# Tuning a minibinder against a GNAT family N-acetyltransferase

The target is a GNAT family N-acetyltransferase from Pseudomonadota, or possibly one domain of it. The site is a largely helical surface of alanines and aromatic side chains, with acidic residues and loops alongside.

Target sequence: MEISLKVVDKSDWEEVVDLELHQEQSQYVASNAYSLAEAAYFDSCVPQAIYMGDKIAGFSMYECLEDQGKKGEYSLNRLMVDKNYQGKGVGRKALNSLITEISEKEGFRRLTICYKPENEVAGKFYKSVGFQEIGVDEDGEMIAEIKI

Starting minibinder, 69 residues: FPMTPANRERLFLAQFAFSLIAASAKRKDPGAQLELVLIPAKDKKGRETFRAQANIRYSDGRVKVIKIA

A model of the two together, with the target as the first chain:
């Protein structure tokens, strides 16, 4: 199985908007349309379609935090896999590709992700690819990081 | 909800996201009818805000609710 990441553009934004999660998952994740609106408005956001071959299987978005005074720091804001592509390792391969892409940026210092502490599945998943949990923030979100 | 700077930005983004959803839905089903619905809510610090969703009724009578924010 091959996956690739491509910045969303005019050729694939509609298909990205149409990606679906199972209904029970959708209540925990902002829509891809909202993420694309953020990316259209904020230059620091990098929205990417996750391709499995020629098919779009998911979506991710990361943010460069330089405008917040955090040079070399990035956050992974969104990662989702379409319900029809789940259970095939797409999410893990995409996450590993994202970590590689971001960590190879010149001046890279830190990549963070946030999730609900009670979401043990997400926590185990992110730890398995190298994130280390550093604590719960004031908004009740677990923060995990990869840093140099 | 009050029109704080944060709620104004959130509403702008929700409206933009809604327009993307509507464009995609209508391209596939020109008879689709869509509605943006704002639901009062509070953020993590107790400040008044909203959730947003798109309600879609397709020409064949199917309905779908998409959470926006």

The binder's first helix lays Phe12, Leu13, Phe16, Ala17, Leu20 and Ile21 against this surface. Its third strand meets target Ser31 and Tyr34, and several basic side chains pair with target carboxylates.

All structures and binding outcomes here are computed, not measured. Each mutant is made from the running best, initially the starting design, and compared with it. Mutations are always in the binder, and target residues are identified as such.

## Mutant 1: I68F

Does I68F render the binder less effective at binding the target?

Result: Yes, it is predicted to be less effective. In the third strand, Ile68 rests against target Tyr34 while its backbone hydrogen-bonds to target Ser31. Phenylalanine keeps the tyrosine contact but loses the hydrogen bonds, perhaps because its ring displaces the strand.

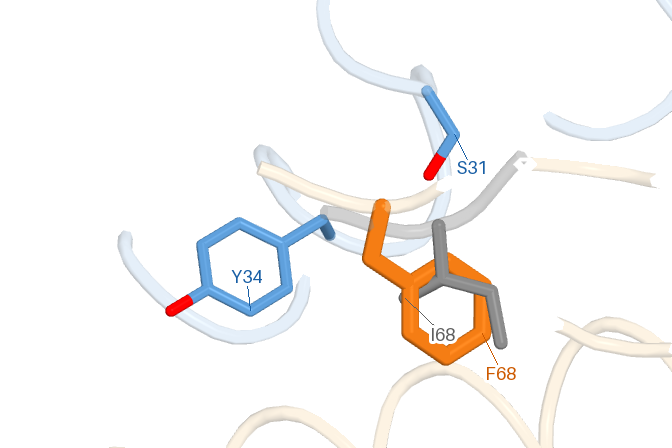
I68F beside target Ser31 and Tyr34, with the old side chain gray, the new one orange and target residues blue. Only one of the repeated predictions is pictured each time, with dashes for its possible hydrogen bonds; a bond that most other predictions lack is treated as absent in the text.

## Mutant 2: I21E and A69F

What do I21E and A69F do to binding?

Result: They impair predicted binding. Helix position 21 still touches target Ala33, and terminal position 69 still touches target Tyr34. Packing shifts elsewhere, and Lys44 loses its salt bridge to target Glu141. Placing a charge against alanine may be costly, but neither mutation is tested alone.

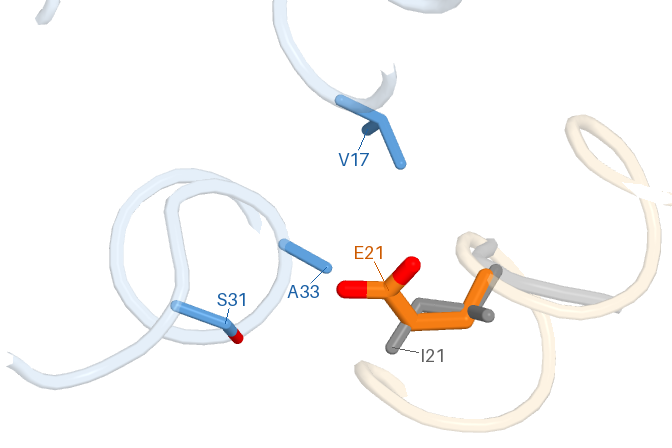
I21E with target Val17, Ser31 and Ala33.

## Mutant 3: L20K and K64N

Is L20K with K64N something I'd regret ordering, binding-wise?

Result: Probably; predicted binding gets far worse. Leu20 had covered target Trp13 and Ala33, and Lys64, in the third strand, had paired with target Glu20. The mutant cannot be placed reliably, plausibly because it puts a charge on a nonpolar patch and removes a salt bridge.

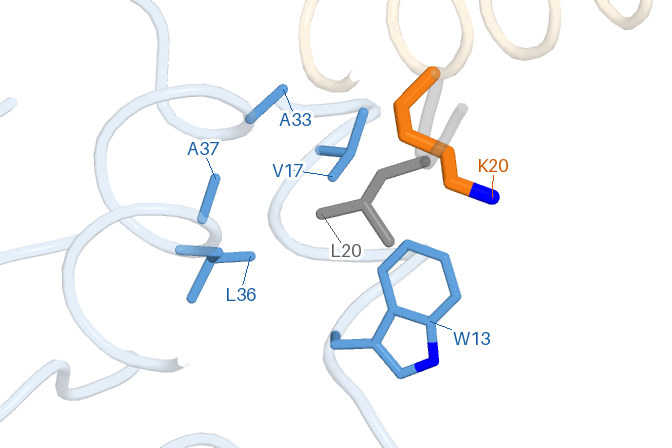
L20K with target Trp13, Val17 and Ala33.

## Mutant 4: I21E and R27K

Is the interaction with the target likely to be reinforced by I21E and R27K?

Result: No, it is predicted to be undermined. Glu21 stays against target Ala33, and Lys27 preserves the helix's salt bridge to target Glu14. However, Ser24 loses its packing against target Glu14, as does Ile68 against target Tyr34. Both mutants containing I21E fare worse, casting suspicion on the glutamate.

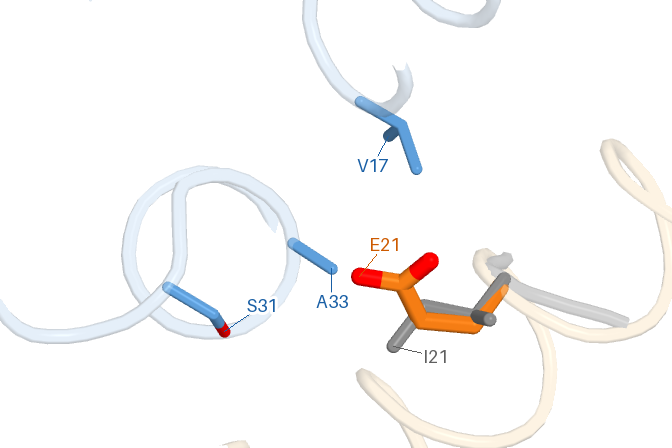
I21E near target Val17, Ser31 and Ala33.

## Mutant 5: A23I

Does A23I make the binder less effective?

Result: No; it is predicted to be about equally effective. Ala23, on the helix, only grazes target Trp13 and Glu14. Isoleucine makes fuller contact with the tryptophan, while Ser24 slips off target Glu14. The added nonpolar surface brings no evident benefit.

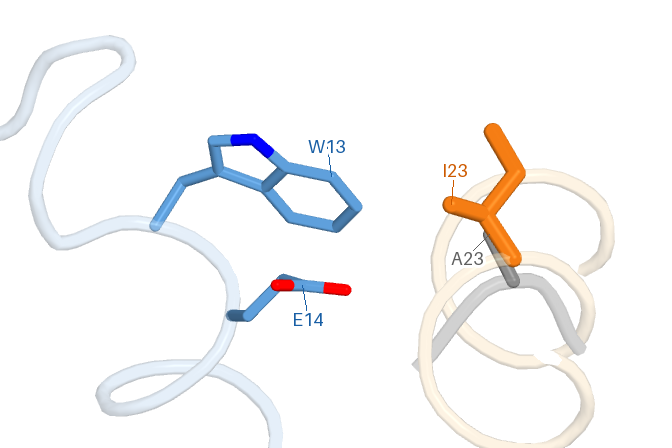
A23I with target Trp13 and Glu14.

## Mutant 6: E9Y

What does E9Y do to binding?

Result: It is predicted to impair binding. Glu9, early in the helix, lies at the fringe of target Tyr41 and Phe42. Tyrosine packs against target Phe42 and hydrogen-bonds to target Glu38. These apparent gains do not explain the decline.

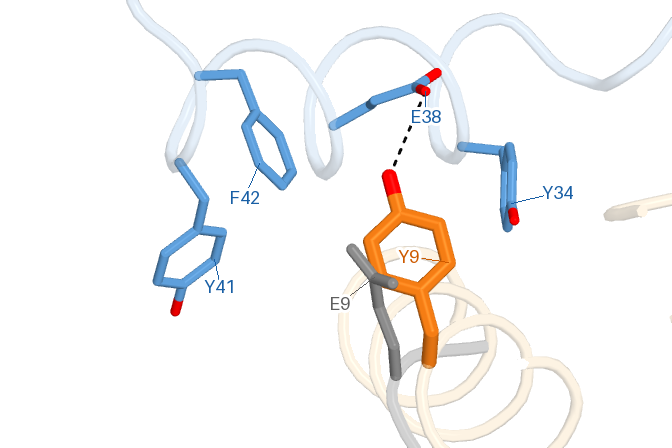
E9Y with target Glu38, Tyr41 and Phe42.

## Mutant 7: A17V

Is A17V something I'd regret ordering?

Result: Probably; computed binding gets far worse. Ala17 fits against target Ala33 and Tyr34, and with valine no dependable complex emerges. The helices may approach too closely here to admit a branched side chain.

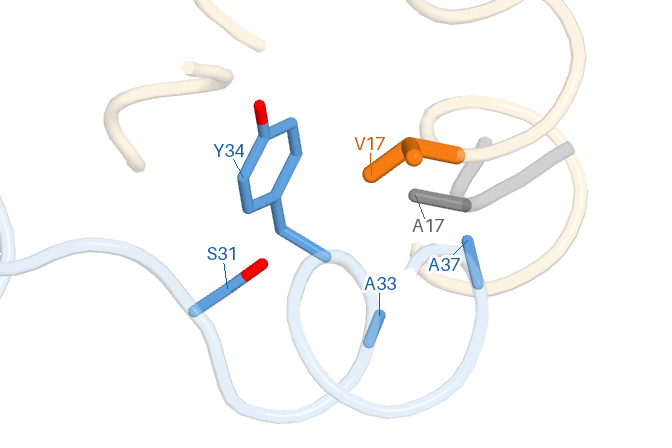
A17V with target Ala33, Tyr34 and Ala37.

## Mutant 8: L20P and K64S

Are L20P and K64S likely to reinforce the interaction?

Result: No, they are expected to undermine it severely. Pro20 keeps target Trp13 but trades target Ala33 for target Val17, and Ser64 cannot retain the salt bridge to target Glu20. New contacts with target Asp18 accompany lost packing along the helix. Proline may distort that helix, though the missing charge could also matter.

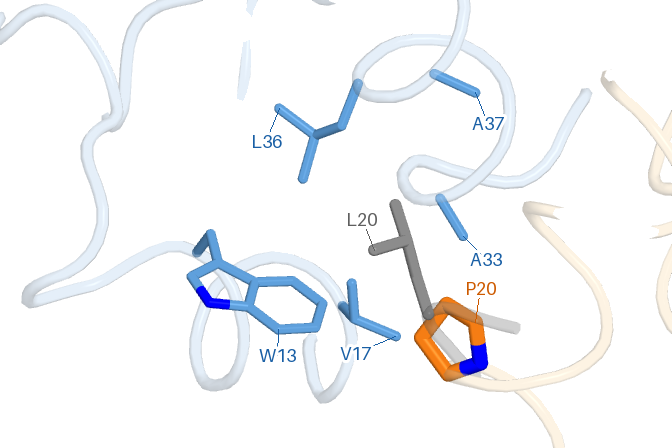
L20P with target Trp13, Val17 and Ala33.

## Mutant 9: R27K

Does R27K render the binder less effective?

Result: No; predicted binding is about the same. Lysine gives up arginine's packing against target Glu14 but keeps the salt bridge, so either positive side chain seems adequate. This points to I21E as the likelier liability in mutant 4.

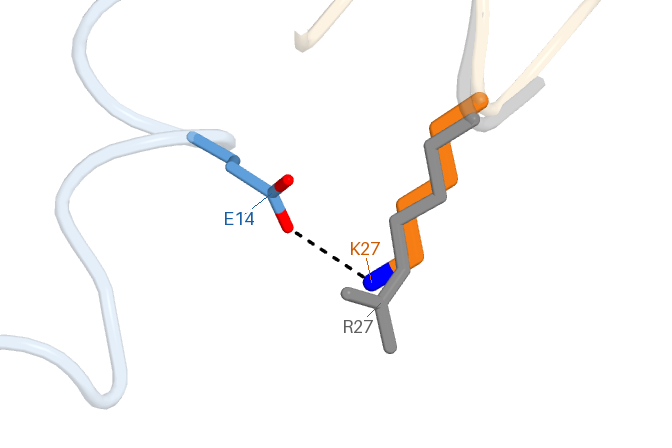
R27K with target Glu14.

## Mutant 10: F16I and A17Y

What happens to binding with F16I and A17Y?

Result: Predicted binding is greatly impaired. Phe16 had covered target Ala37 and Ala40, beside Ala17 on target Ala33 and Tyr34. The mutant's placement is uncertain. Crowding by Tyr17 would agree with the A17V outcome, but Ile16 may contribute.

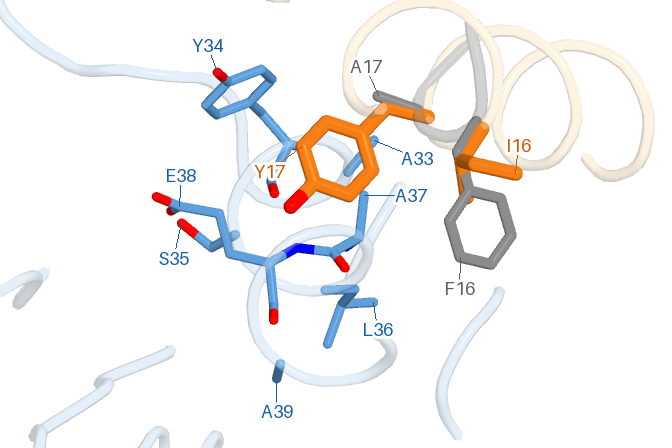
F16I and A17Y laid onto the earlier design's pose, beside target Ala33, Tyr34 and Ala37.

## Mutant 11: F16M and L20N

Would I regret ordering F16M with L20N?

Result: Probably; modelled binding gets far worse, and no trustworthy arrangement is found. Methionine replaces the ring over target Ala37 and Ala40, while asparagine replaces the leucine on target Trp13 and Ala33. A polar amide probably suits that patch poorly, although the two effects cannot be separated.

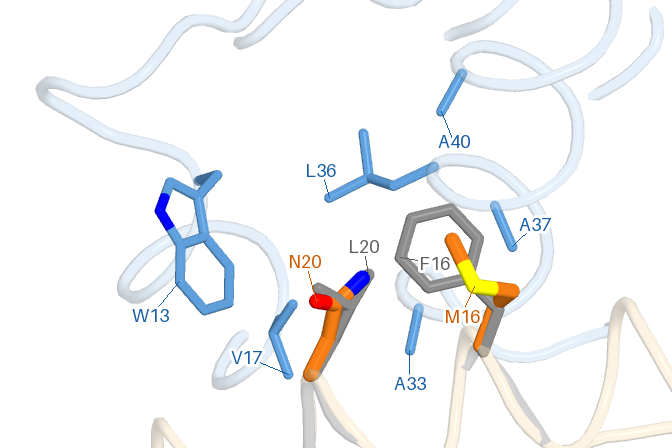
F16M and L20N overlaid on the earlier design's pose, with target Trp13, Ala33, Ala37 and Ala40.

## Mutant 12: L13Y

Is the interaction likely to be reinforced by L13Y?

Result: No, it is predicted to be greatly undermined. Leu13 nestles among target Tyr34, Ala37 and Glu38. Tyrosine keeps those neighbours and adds target Tyr41 and Phe42, so lost contacts are not the explanation. Its rigid ring or polar hydroxyl may be hard to accommodate.

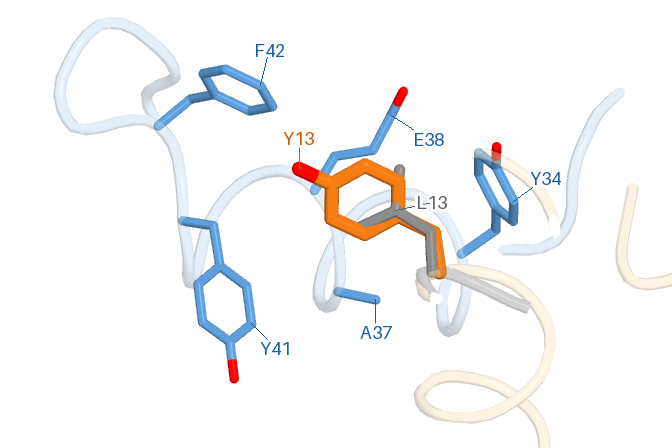
L13Y with target Tyr34, Glu38, Tyr41 and Phe42.

## Mutant 13: L13A and L20F

Do L13A and L20F make the binder less effective?

Result: Yes, far less effective in the prediction, with no convincing bound position. Alanine may leave a gap beside target Tyr34 and Ala37, while phenylalanine adds bulk near target Trp13. Either could unsettle the helix's fit.

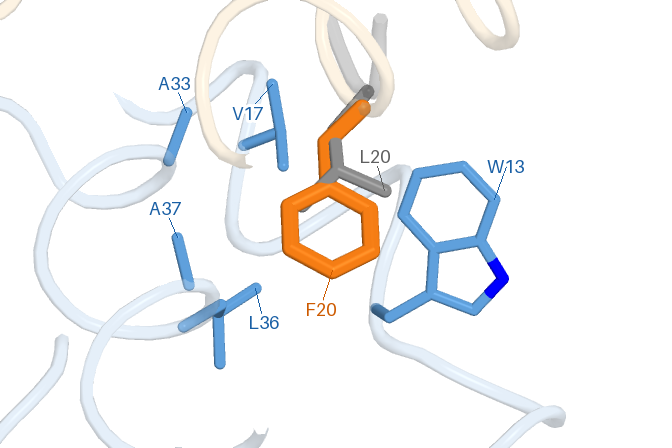
L20F with target Trp13, Ala33 and Leu36.

## Mutant 14: A69V

What does A69V do to binding?

Result: It enhances predicted binding, and this mutant becomes the running best. The terminal residue still lies against target Tyr34, while Ser24 loses its packing against target Glu14. Valine gains no new partner, but may cover the tyrosine ring better than alanine does.

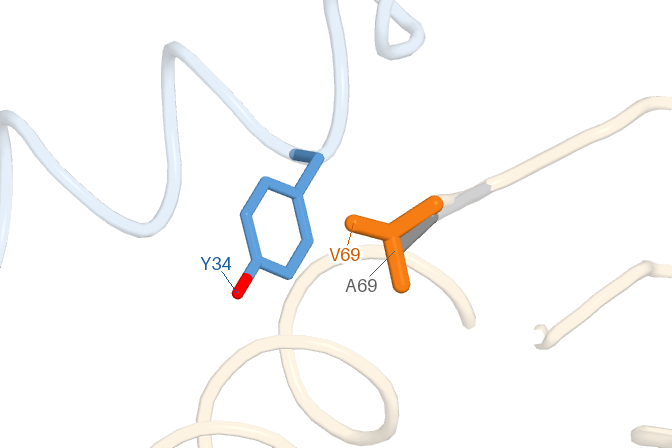
A69V with target Tyr34.

## Mutant 15: I68M

Is I68M something I'd regret ordering?

Result: Probably; predicted binding gets worse. Methionine retains the backbone-to-backbone hydrogen bond with target Ser31, but loses the other bond to that serine and the packing against target Tyr34. Leu20 also leaves target Ala33. Isoleucine's branched shape may seat the strand better than a flexible chain.

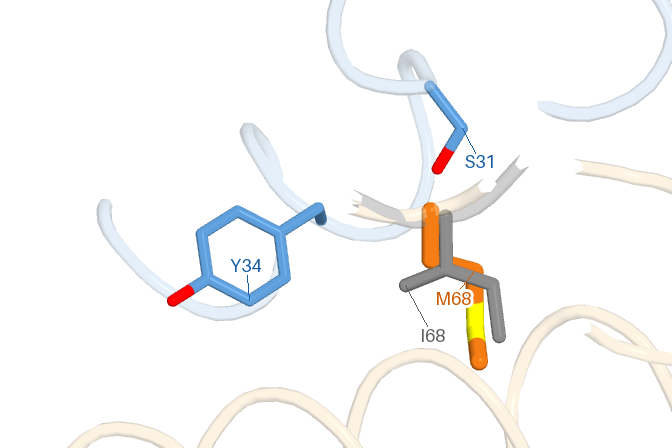
I68M with target Ser31 and Tyr34.

## Mutant 16: S24Q

Is S24Q likely to reinforce the interaction?

Result: No, it is expected to undermine it. Ser24 hydrogen-bonds from the helix to target Asp18. Glutamine keeps that bond, adds one to the backbone of target Glu14 and reaches target Val17. Meanwhile Leu20 loses target Ala33, suggesting that the longer side chain disturbs neighbouring packing.

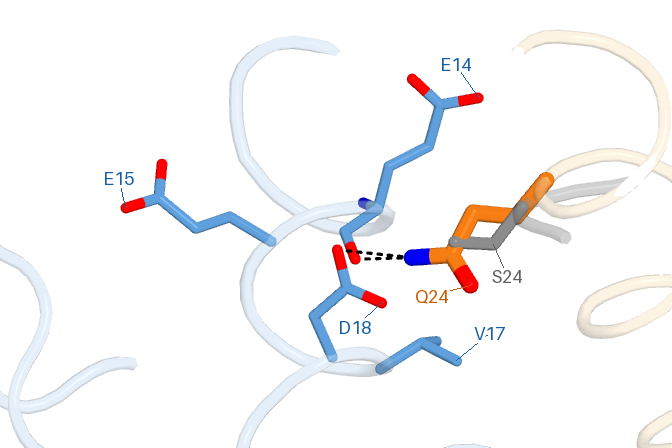
S24Q with target Glu14, Val17 and Asp18.

## Mutant 17: L13V and I68N

Do L13V and I68N render the binder less effective?

Result: Yes, it is computed to be less effective. Val13 keeps target Tyr34 and Ala37 but falls short of target Glu38 and Phe42, which leucine reaches in the running best. Asn68 adds hydrogen bonds to the backbone of target Ser26, Gln27 and Val29, but leaves target Tyr34. The polar gains may not repay the lost packing.

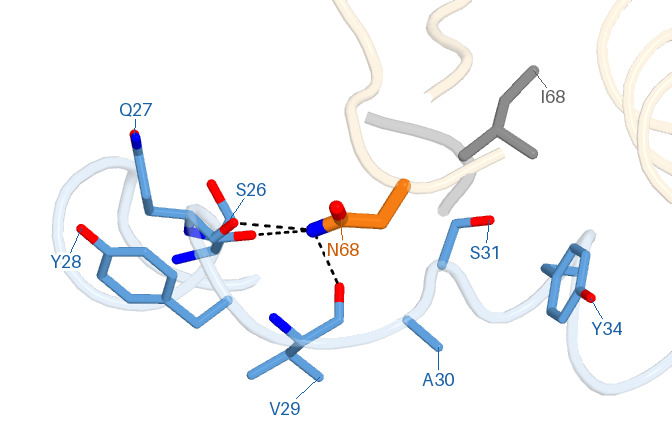
I68N with target Ser26, Gln27, Val29, Ser31 and Tyr34.

## Mutant 18: F16V and K67P

What do F16V and K67P do to binding?

Result: They enhance predicted binding, and both join A69V in the running best. Val16 keeps target Ala37 and exchanges target Ala40 for target Tyr41. In the third strand, Pro67 gives up a hydrogen bond to the backbone of target Gln27 and only brushes the surface. Valine may fit more snugly, or proline may stiffen the backbone beside Ile68; neither can be credited alone.

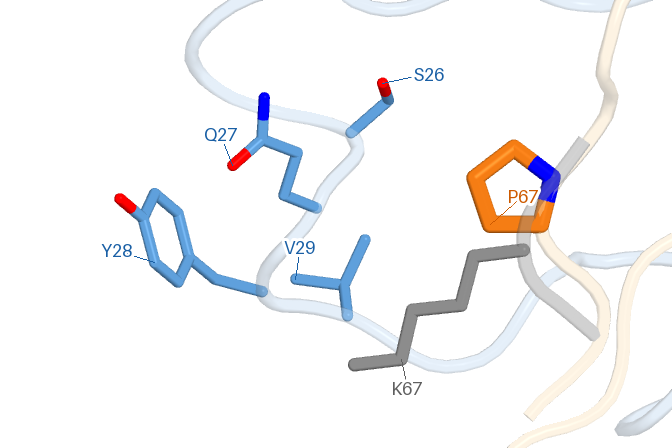
K67P with target Ser26, Gln27, Tyr28 and Val29.

## Mutant 19: L13M and L20F

Would I regret ordering L13M with L20F?

Result: Probably; predicted binding gets worse. Both keep the leucines' partners, with Met13 adding target Tyr41 and Phe20 adding target Leu36 and Ala37. The contacts alone do not account for the decline; leucine may simply fit better at one or both positions.

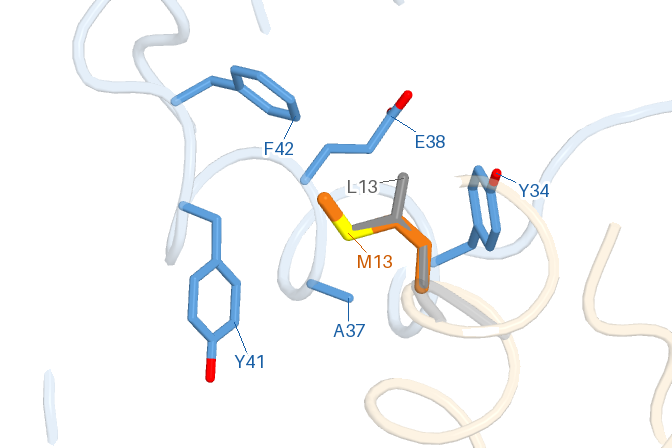
L13M with target Tyr34, Ala37, Tyr41 and Phe42.

## The overall best design

Mutant 18, carrying F16V, K67P and A69V, is the overall best. It is predicted to bind far better than the starting design, and its interface is modelled with confidence.

Final sequence: FPMTPANRERLFLAQVAFSLIAASAKRKDPGAQLELVLIPAKDKKGRETFRAQANIRYSDGRVKVIPIV

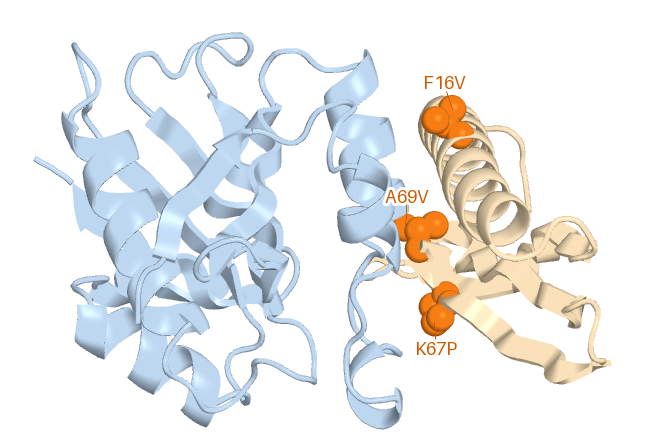
The final complex, with the target pale blue, the binder pale orange and the F16V, K67P and A69V side chains as orange spheres.

## What this target wants from a binder

The predictions favor a compact, nonpolar helix face: Leu13 against target Tyr34 and Ala37, a small Ala17 against target Ala33 and Tyr34, Leu20 against target Trp13, and Ile21 against target Ala33. Valine at binder position 16 is favored when paired with proline at 67.

On the third strand, they favor Ile68, which combines backbone hydrogen bonds to target Ser31 with packing against target Tyr34, and Val69 on the same ring. Around this core, the best design keeps a short, polar Ser24 by target Asp18 and positive charges at binder positions 27, 28, 44, 45 and 64, facing target carboxylates. Arginine and lysine serve about equally at 27.

The predictions argue against enlarging Ala17 or Ser24, putting tyrosine at binder positions 9 or 13, and replacing Ile68. On the evidence of paired mutations, they also disfavor polar residues or proline at 20 and glutamate at 21. Extra contacts often accompany weaker predicted binding, so a close fit appears to matter more here than a long reach.